Biochemist: How does a small helical protein grip a surface that mixes exposed isoleucines and valine with lysines and polar amides? That is the problem posed by this site on 6,7-dimethyl-8-ribityllumazine synthase from Candidatus Pelagibacter.

The target is MKKNCLIVISNFYQVISNNLLKGTIKILNDNKIKYDLRIVDGCFEIPQLVNILLKRKKYSFCVVLGCIIKGQTPHFSLLSKTVINEIMQISVKYSCPIGYGIISCINKKQAIIRSSGKKNKGAEATKAAISILKNI

The starting 70-residue binder is DELDEVYRILARQARTVRFTPEQRERFERLEREYREAAAAGSSPETEARKDAIVDEMYALLNRVLREENQ

Predicted starting complex, target first:
């Protein structure tokens, strides 16, 4: 068990976040990767907590999970762009791959679909982060 | 059909949460109403009803999950 993952998840949308997390945990378990899980209320808090935690402990990679829905979140485009830019900068700063599983959706139905089954963006983000590790 | 896919996802997720007896009865009633609306054919009125039922299924699940995390 040499690999460890940090998961930081926003649970603002409980139904969506629960499904994203299940997708991530399934991939981690299939690869026998242990993880620490931290929960925040909103996606704006995710980059802040990731930066703090990566400063304190070395992880093989990180996965960030959450959902931003247009019309239910003020400044949808600004928040979406800000969070992804901050996460990329943190990944570079700590040389830590970060799987990006924060989905920006036009409505609740899109979010439900993209967080479940074969379309699960949490699972996709986790696979992407693991793939980065295989190339270093 | 997008609503049918959303319905199936919510119904499957509901099997993994702890409902009170009242919440279970309400969710099962929503499932029956959805199936009845889906069986009535495809019309703007039927799609609006399916959409409203999915919204209620989502809201109930969201509340139950929030309560479990407290």
């Amino acid at each position: 068990m040499k690999k460890n993952c940090l998961i930081v998840i926003s649970n603002f949308y409980q139904v969506i976040s629960n499904n994203l997390l299940k997708g991530t945990i399934k991939i981690l378990n299939d690869n026998k990767i242990k993880y620490d899980l931290r929960i925040v209320d909103g996606c704006f808090e995710i980059p802040q907590l990731v930066n703090i935690l990566l400063k304190r402990k070395k992880y093989s990679f990180c996965v960030v999970l959450g959902c931003i829905i247009k019309g239910q979140t003020p400044h949808f485009s600004l928040l979406s762009k800000t969070v992804i830019n901050e996460i990329m900068q943190i990944s570079v700063k700590y040389s830590c791959p970060i799987g990006y599983g924060i989905i920006s959706c036009i409505n609740k139905k899109q979010a439900i679909i993209r967080s479940s089954g074969k379309k699960n963006k949490g699972a996709e983000a986790t696979k992407a982060a693991i793939s980065i590790l295989k190339n270093i | 059909d997008e609503l049918d896919e959303v319905y199936r996802i919510l119904a499957r997720q509901a099997r993994t949460v702890r409902f009170t007896p009242e919440q279970r009865e309400r969710f099962e009633r929503l499932e029956r109403e959805y199936r009845e609306a889906a069986a009535a054919g495809s019309s703007p009125e039927t799609e609006a009803r399916k959409d409203a039922i999915v919204d209620e299924m989502y809201a109930l699940l969201n509340r139950v999950l929030r309560e479990e995390n407290q």

Structural biologist: The binder's first and third helices lie against the target, mainly at Q14, V15, K108, K109, I112 and I113. All structures and outcomes here are computed predictions, not measurements. Each trial is compared with the reference, the best design so far.

Biochemist: Replacements are always in the binder, then. Take E2→R/L3→Y/L61→F/R66→H. The old residues touch target I113, K109, V15 (barely) and Q14, respectively. Should this bind worse?

Structural biologist: Yes, far worse by prediction. No reliable pose emerges, so no single replacement can be blamed.

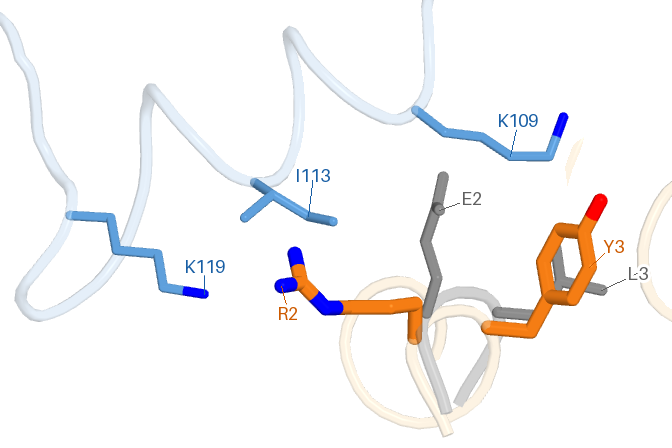
E2→R/L3→Y laid onto the reference pose near target K109, I113 and K119, with old side chains gray, new ones orange and target residues blue. These views use one predicted model apiece and draw its polar contacts as dashes; the description keeps to bonds found in a majority of the models.

Biochemist: In E2→W/V6→A/T16→A/D51→P, E2 touches target I113, V6 contacts K109, I112 and I113, T16 hydrogen-bonds to K22, and D51 pairs with K109. Tighter or looser?

Structural biologist: Much looser in the model, with no dependable placement. Proline may disturb the third helix, besides removing a salt bridge.

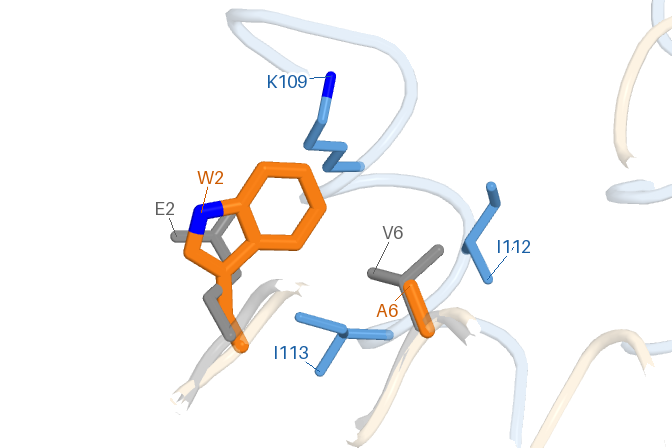
E2→W/V6→A laid onto the reference pose near target K109, I112 and I113.

Biochemist: Your verdict on E2→K/L3→F/D51→E/L65→F? The first three face target I113 or K109; L65 rests against Q14, V15 and N18.

Structural biologist: Strongly unfavourable, as predicted, and the pose is uncertain. A new lysine near target K109 could be repelled.

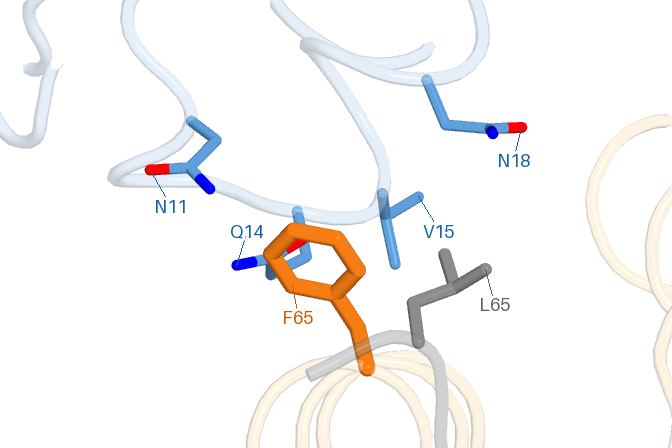
L65→F laid onto the reference pose near target Q14, V15 and N18.

Biochemist: L3→H/R12→Q/D51→N/L65→R alters partners of target K109 and V15, plus R12, which has no steady contact. Worse than the reference?

Structural biologist: Yes, predicted binding falls sharply, without a trustworthy pose. Neutralizing D51 and putting charge beside target V15 are plausible costs.

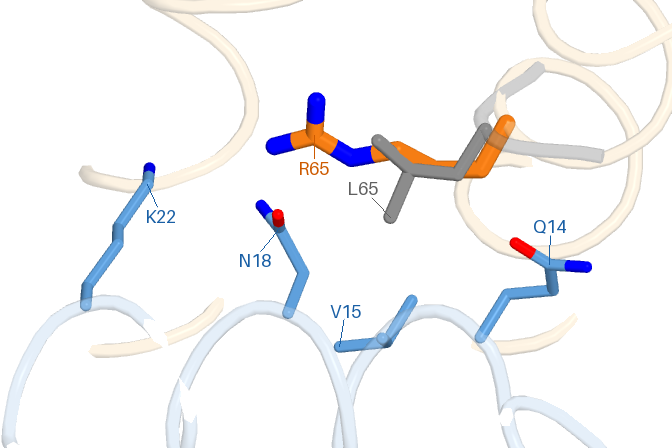
L65→R near target Q14, V15, N18 and K22.

Biochemist: Does E2→P/L10→F, at the contacts with target I113 and I112, tighten or loosen the complex?

Structural biologist: It greatly loosens the modelled complex, leaving placement unresolved. Phenylalanine might crowd target I112, though proline could also be responsible.

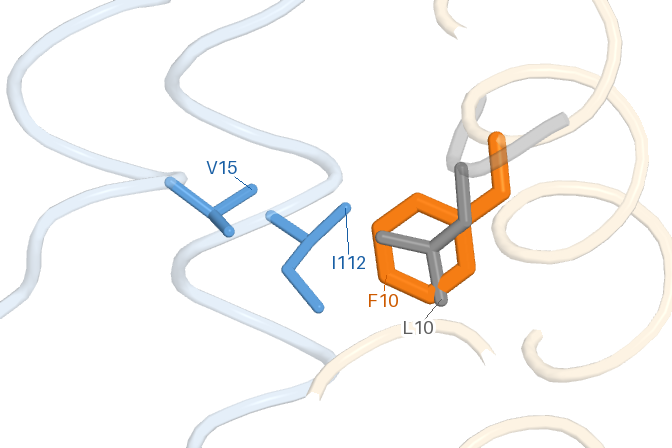
L10→F near target V15 and I112.

Biochemist: What about Y34→F/A52→Q/Y58→F/N62→D? Y34 and A52 make no steady contact. Y58 lies on target V15, K108 and I112; N62 hydrogen-bonds to the Q14 and V15 backbone.

Structural biologist: Favourable; predicted binding rises, and this becomes the reference. F58 adds target I16, while D62 keeps only the Q14 backbone bond. Links to target K119, N18 and K22 disappear. Dropping the hydroxyl may suit that greasy patch, but the credit cannot be divided.

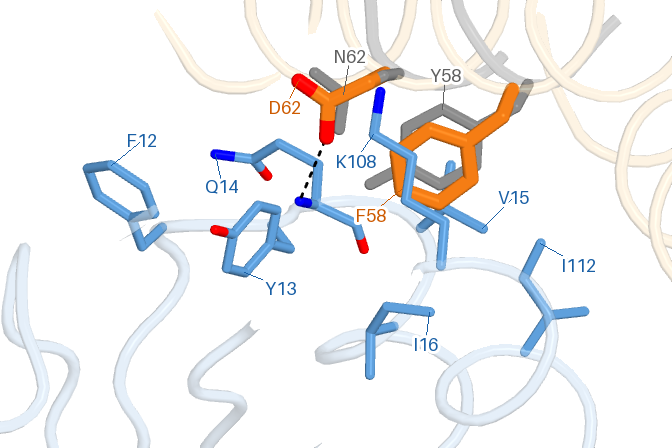
Y58→F/N62→D near target Q14, V15, I16, K108 and I112.

Biochemist: Should Q13→F/D51→F bind worse? Q13 hydrogen-bonds to target N19 and the V15 backbone, and D51 pairs with K109.

Structural biologist: Yes, far worse in the prediction, with no credible pose. Phenylalanine can supply neither those hydrogen bonds nor the charge.

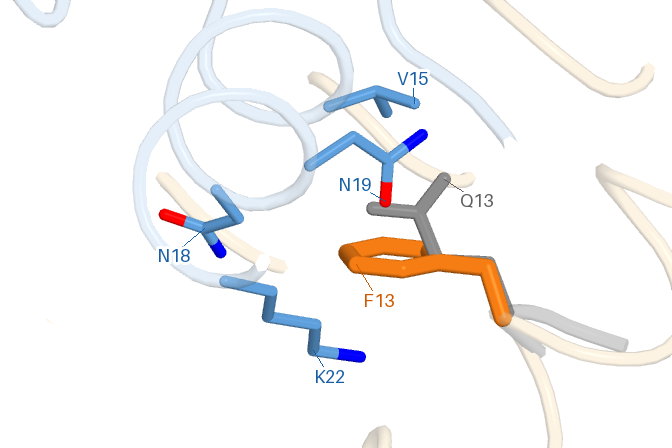
Q13→F near target V15, N18 and N19.

Biochemist: In V6→A/A59→D, V6 contacts target K109, I112 and I113, while A59 has no steady partner. Tighter or looser?

Structural biologist: Tighter in the model, so both carry forward. A6 gives up target I113, and D59 forms a salt bridge with K108. Binder E2 replaces D51 in pairing with K109, and E5 regains K119. The added charge probably helps, and alanine may let the helix settle, though it did not rescue the earlier variant containing it.

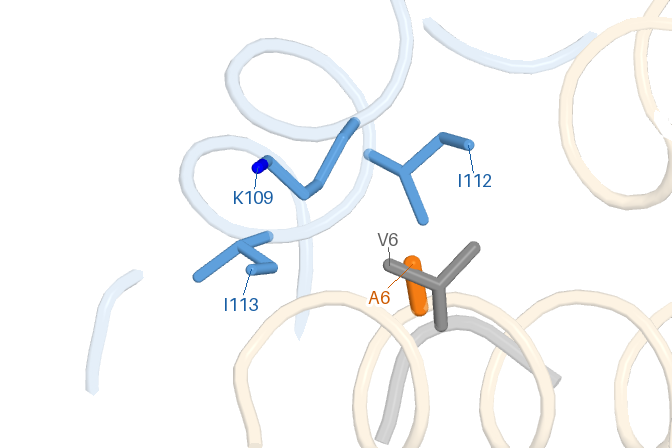
V6→A near target K109, I112 and I113.

Biochemist: Your verdict on A6→L/D62→N/R66→F/N69→K? A6 touches target K109 and I112; the others all meet Q14, with D62 now bonding to the V15 backbone too.

Structural biologist: Very unfavourable by prediction, with no convincing pose. Disturbing both ends of the interface together may be too much.

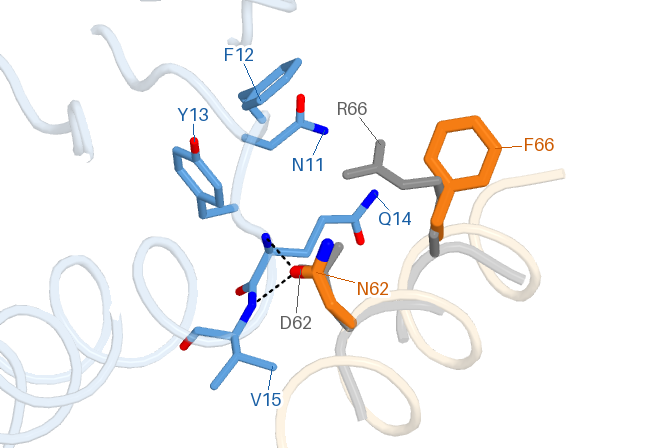
D62→N/R66→F near target Y13, Q14 and V15.

Biochemist: In V54→W/D55→E, V54 only grazes target I112, and D55 leans on K108. Is it worse?

Structural biologist: No, predicted binding is about the same, and the reference stays. W54 covers target K108, K109 and I112, and E55 pairs with K108. Binder E2 and A6 lose contacts, perhaps offsetting the gains.

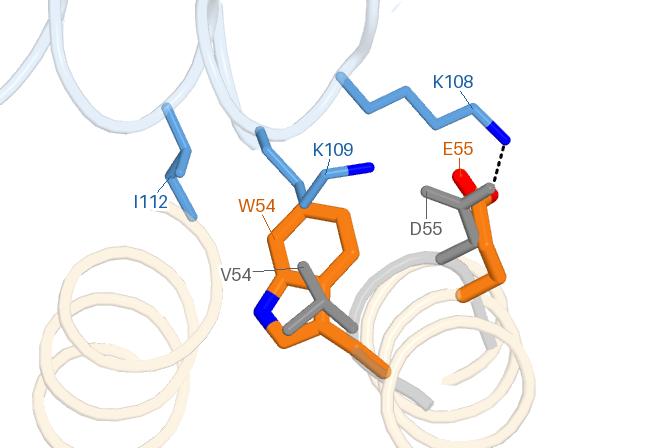
V54→W/D55→E near target K108, K109 and I112.

Biochemist: Does A6→I/R66→H tighten or loosen things? A6 sits against target K109 and I112, and R66 against Q14.

Structural biologist: It loosens the modelled complex. I6 reaches target I113, H66 bonds to the N11 backbone, and binder D51 and D55 gain salt bridges, but E2 and E5 lose theirs. Extra bulk may shift the first helix.

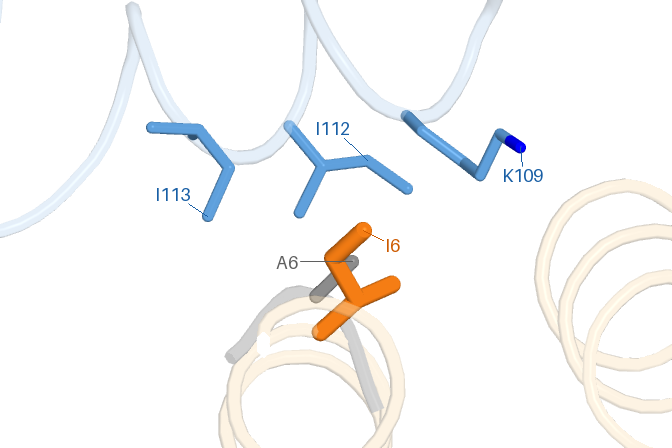
A6→I near target K109, I112 and I113.

Biochemist: How about E2→K/Q13→M/D62→N/L65→Y? E2 pairs with target K109, Q13 and D62 bond to the backbone around V15, and L65 covers Q14 and V15.

Structural biologist: Strongly unfavourable for predicted binding, and the pose is unsettled. Charge reversal and the loss of Q13's amide are likely liabilities.

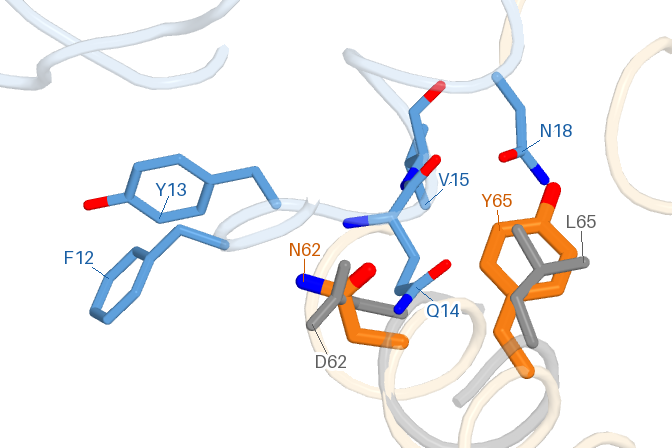
D62→N/L65→Y laid onto the reference pose near target Q14, V15 and N18.

Biochemist: Should E2→R/L3→F/E5→D/F58→L bind worse? E2 and L3 meet target K109, E5 pairs with K119, and F58 spans Y13, V15, I16, K108 and I112.

Structural biologist: Yes, far worse as computed. F3 still touches target K109, but R2 and D5 form no salt bridges, L58 misses Y13, and binder Q13 loses its backbone bond. Poorer charge matching and the missing ring probably both matter.

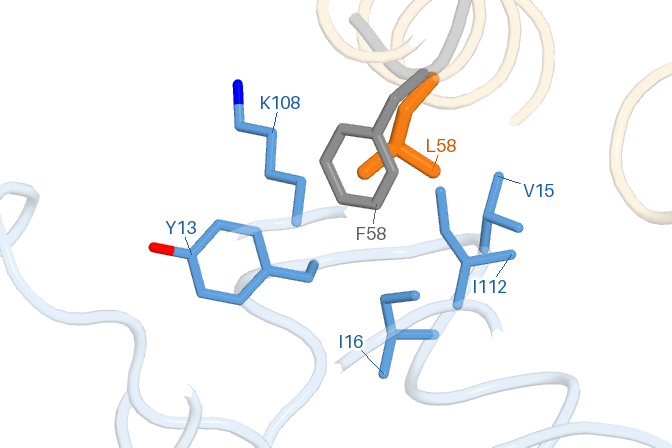
F58→L near target Y13, V15, I16, K108 and I112.

Biochemist: In L3→A/T16→G/V17→A/E45→A, only L3 has a steady contact, with target K109. Tighter or looser?

Structural biologist: The predicted complex tightens, making this the reference. A3 scarcely reaches target K109, which switches its salt bridge from binder E2 to D51. L61 settles on target V15, and R66 bonds to the N11 backbone. The new side chains make no contacts that explain this; the helices may reseat.

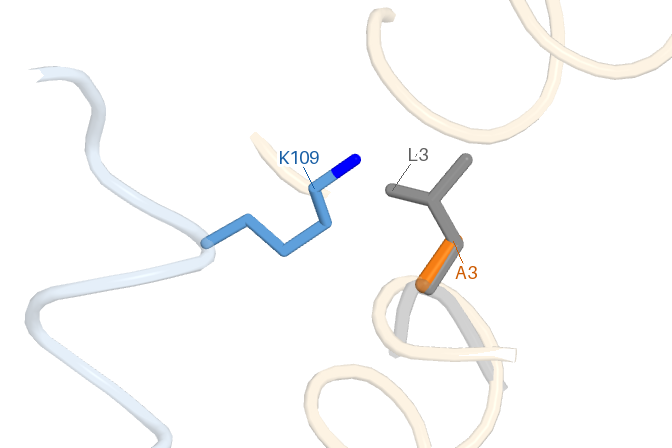
L3→A near target K109.

Biochemist: Your verdict on Q13→Y/D51→S/D62→M/N69→D? The old residues bond, respectively, to target V15 and N19, to K109, to the Q14 and V15 backbone, and to Q14.

Structural biologist: Unfavourable; predicted binding drops steeply. Y13 of the binder bonds to target N18 instead, S51 offers K109 a hydrogen bond without charge, and D69 keeps Q14. M62 stays in contact but loses the backbone bonds, suggesting that packing cannot substitute for the polar anchors.

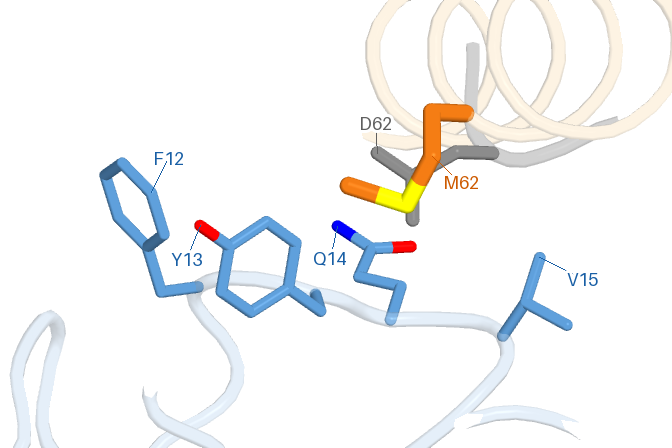
D62→M near target Y13, Q14 and V15.

Biochemist: Is E2→S/E5→D/D51→E/R66→K worse? E2 touches target K109 and I113, E5 and D51 pair with K119 and K109, and R66 bonds to the N11 and F12 backbone.

Structural biologist: No, about level in the prediction, so the reference stands. S2 makes little contact and D5 loses target K119, but E51 keeps K109 and K66 keeps F12. These positions seem to tolerate mild changes.

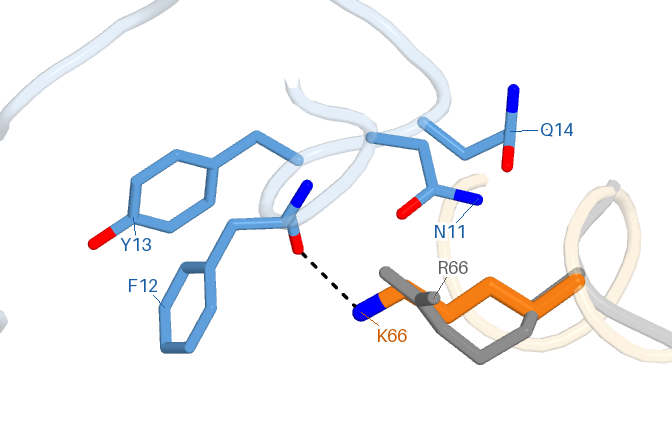
R66→K near target N11, F12 and Q14.

Biochemist: In A6→V/D62→E, A6 touches target K109 and I112, and D62 holds the Q14 and V15 backbone. Tighter or looser?

Structural biologist: Looser in the model. V6 adds target I113, E62 keeps the backbone bonds, and salt bridges appear, though binder R66 loses N11. The contacts hardly explain the decline; either larger side chain may fit less comfortably.

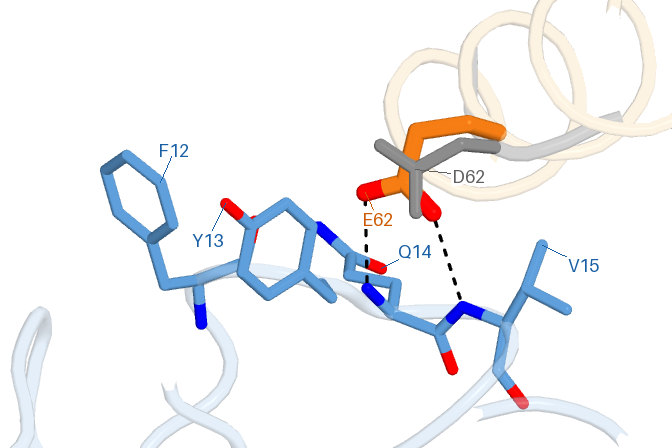
D62→E near target Y13, Q14 and V15.

Biochemist: Which design is best overall?

Structural biologist: The one combining Y34→F/A52→Q/Y58→F/N62→D, V6→A/A59→D and L3→A/T16→G/V17→A/E45→A. It is predicted to bind far better than the start, with a confidently modelled interface.

Its sequence is DEADEAYRILARQARGARFTPEQRERFERLEREFREAAAAGSSPATEARKDQIVDEMFDLLDRVLREENQ

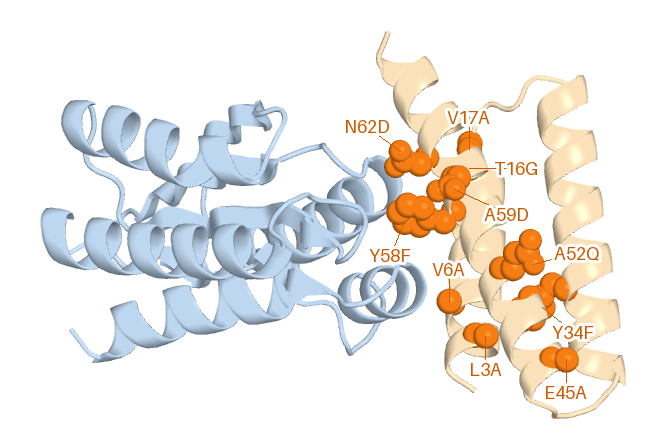
The final complex, with the target pale blue, the binder pale orange and side chains that differ from the start as orange spheres.

Biochemist: So what does this target want?

Structural biologist: The predictions favour a nonpolar core: binder I9 and L10 against target I112, an aromatic F58 between V15 and I112, and L61 and L65 on V15. Small residues seem to suit binder positions 3 and 6. Acids at binder 5, 51 and 59 complement target K119, K109 and K108. Binder Q13, D62, R66 and N69 supply hydrogen bonds along target N11 to N19, many to the backbone.

The predictions disfavour variants with positive charge at binder position 2, bulk at 3 or 6, no acid at 51, or substitutes for Q13, D62 or L65. Every replacement came with others, though, so these preferences remain inferences.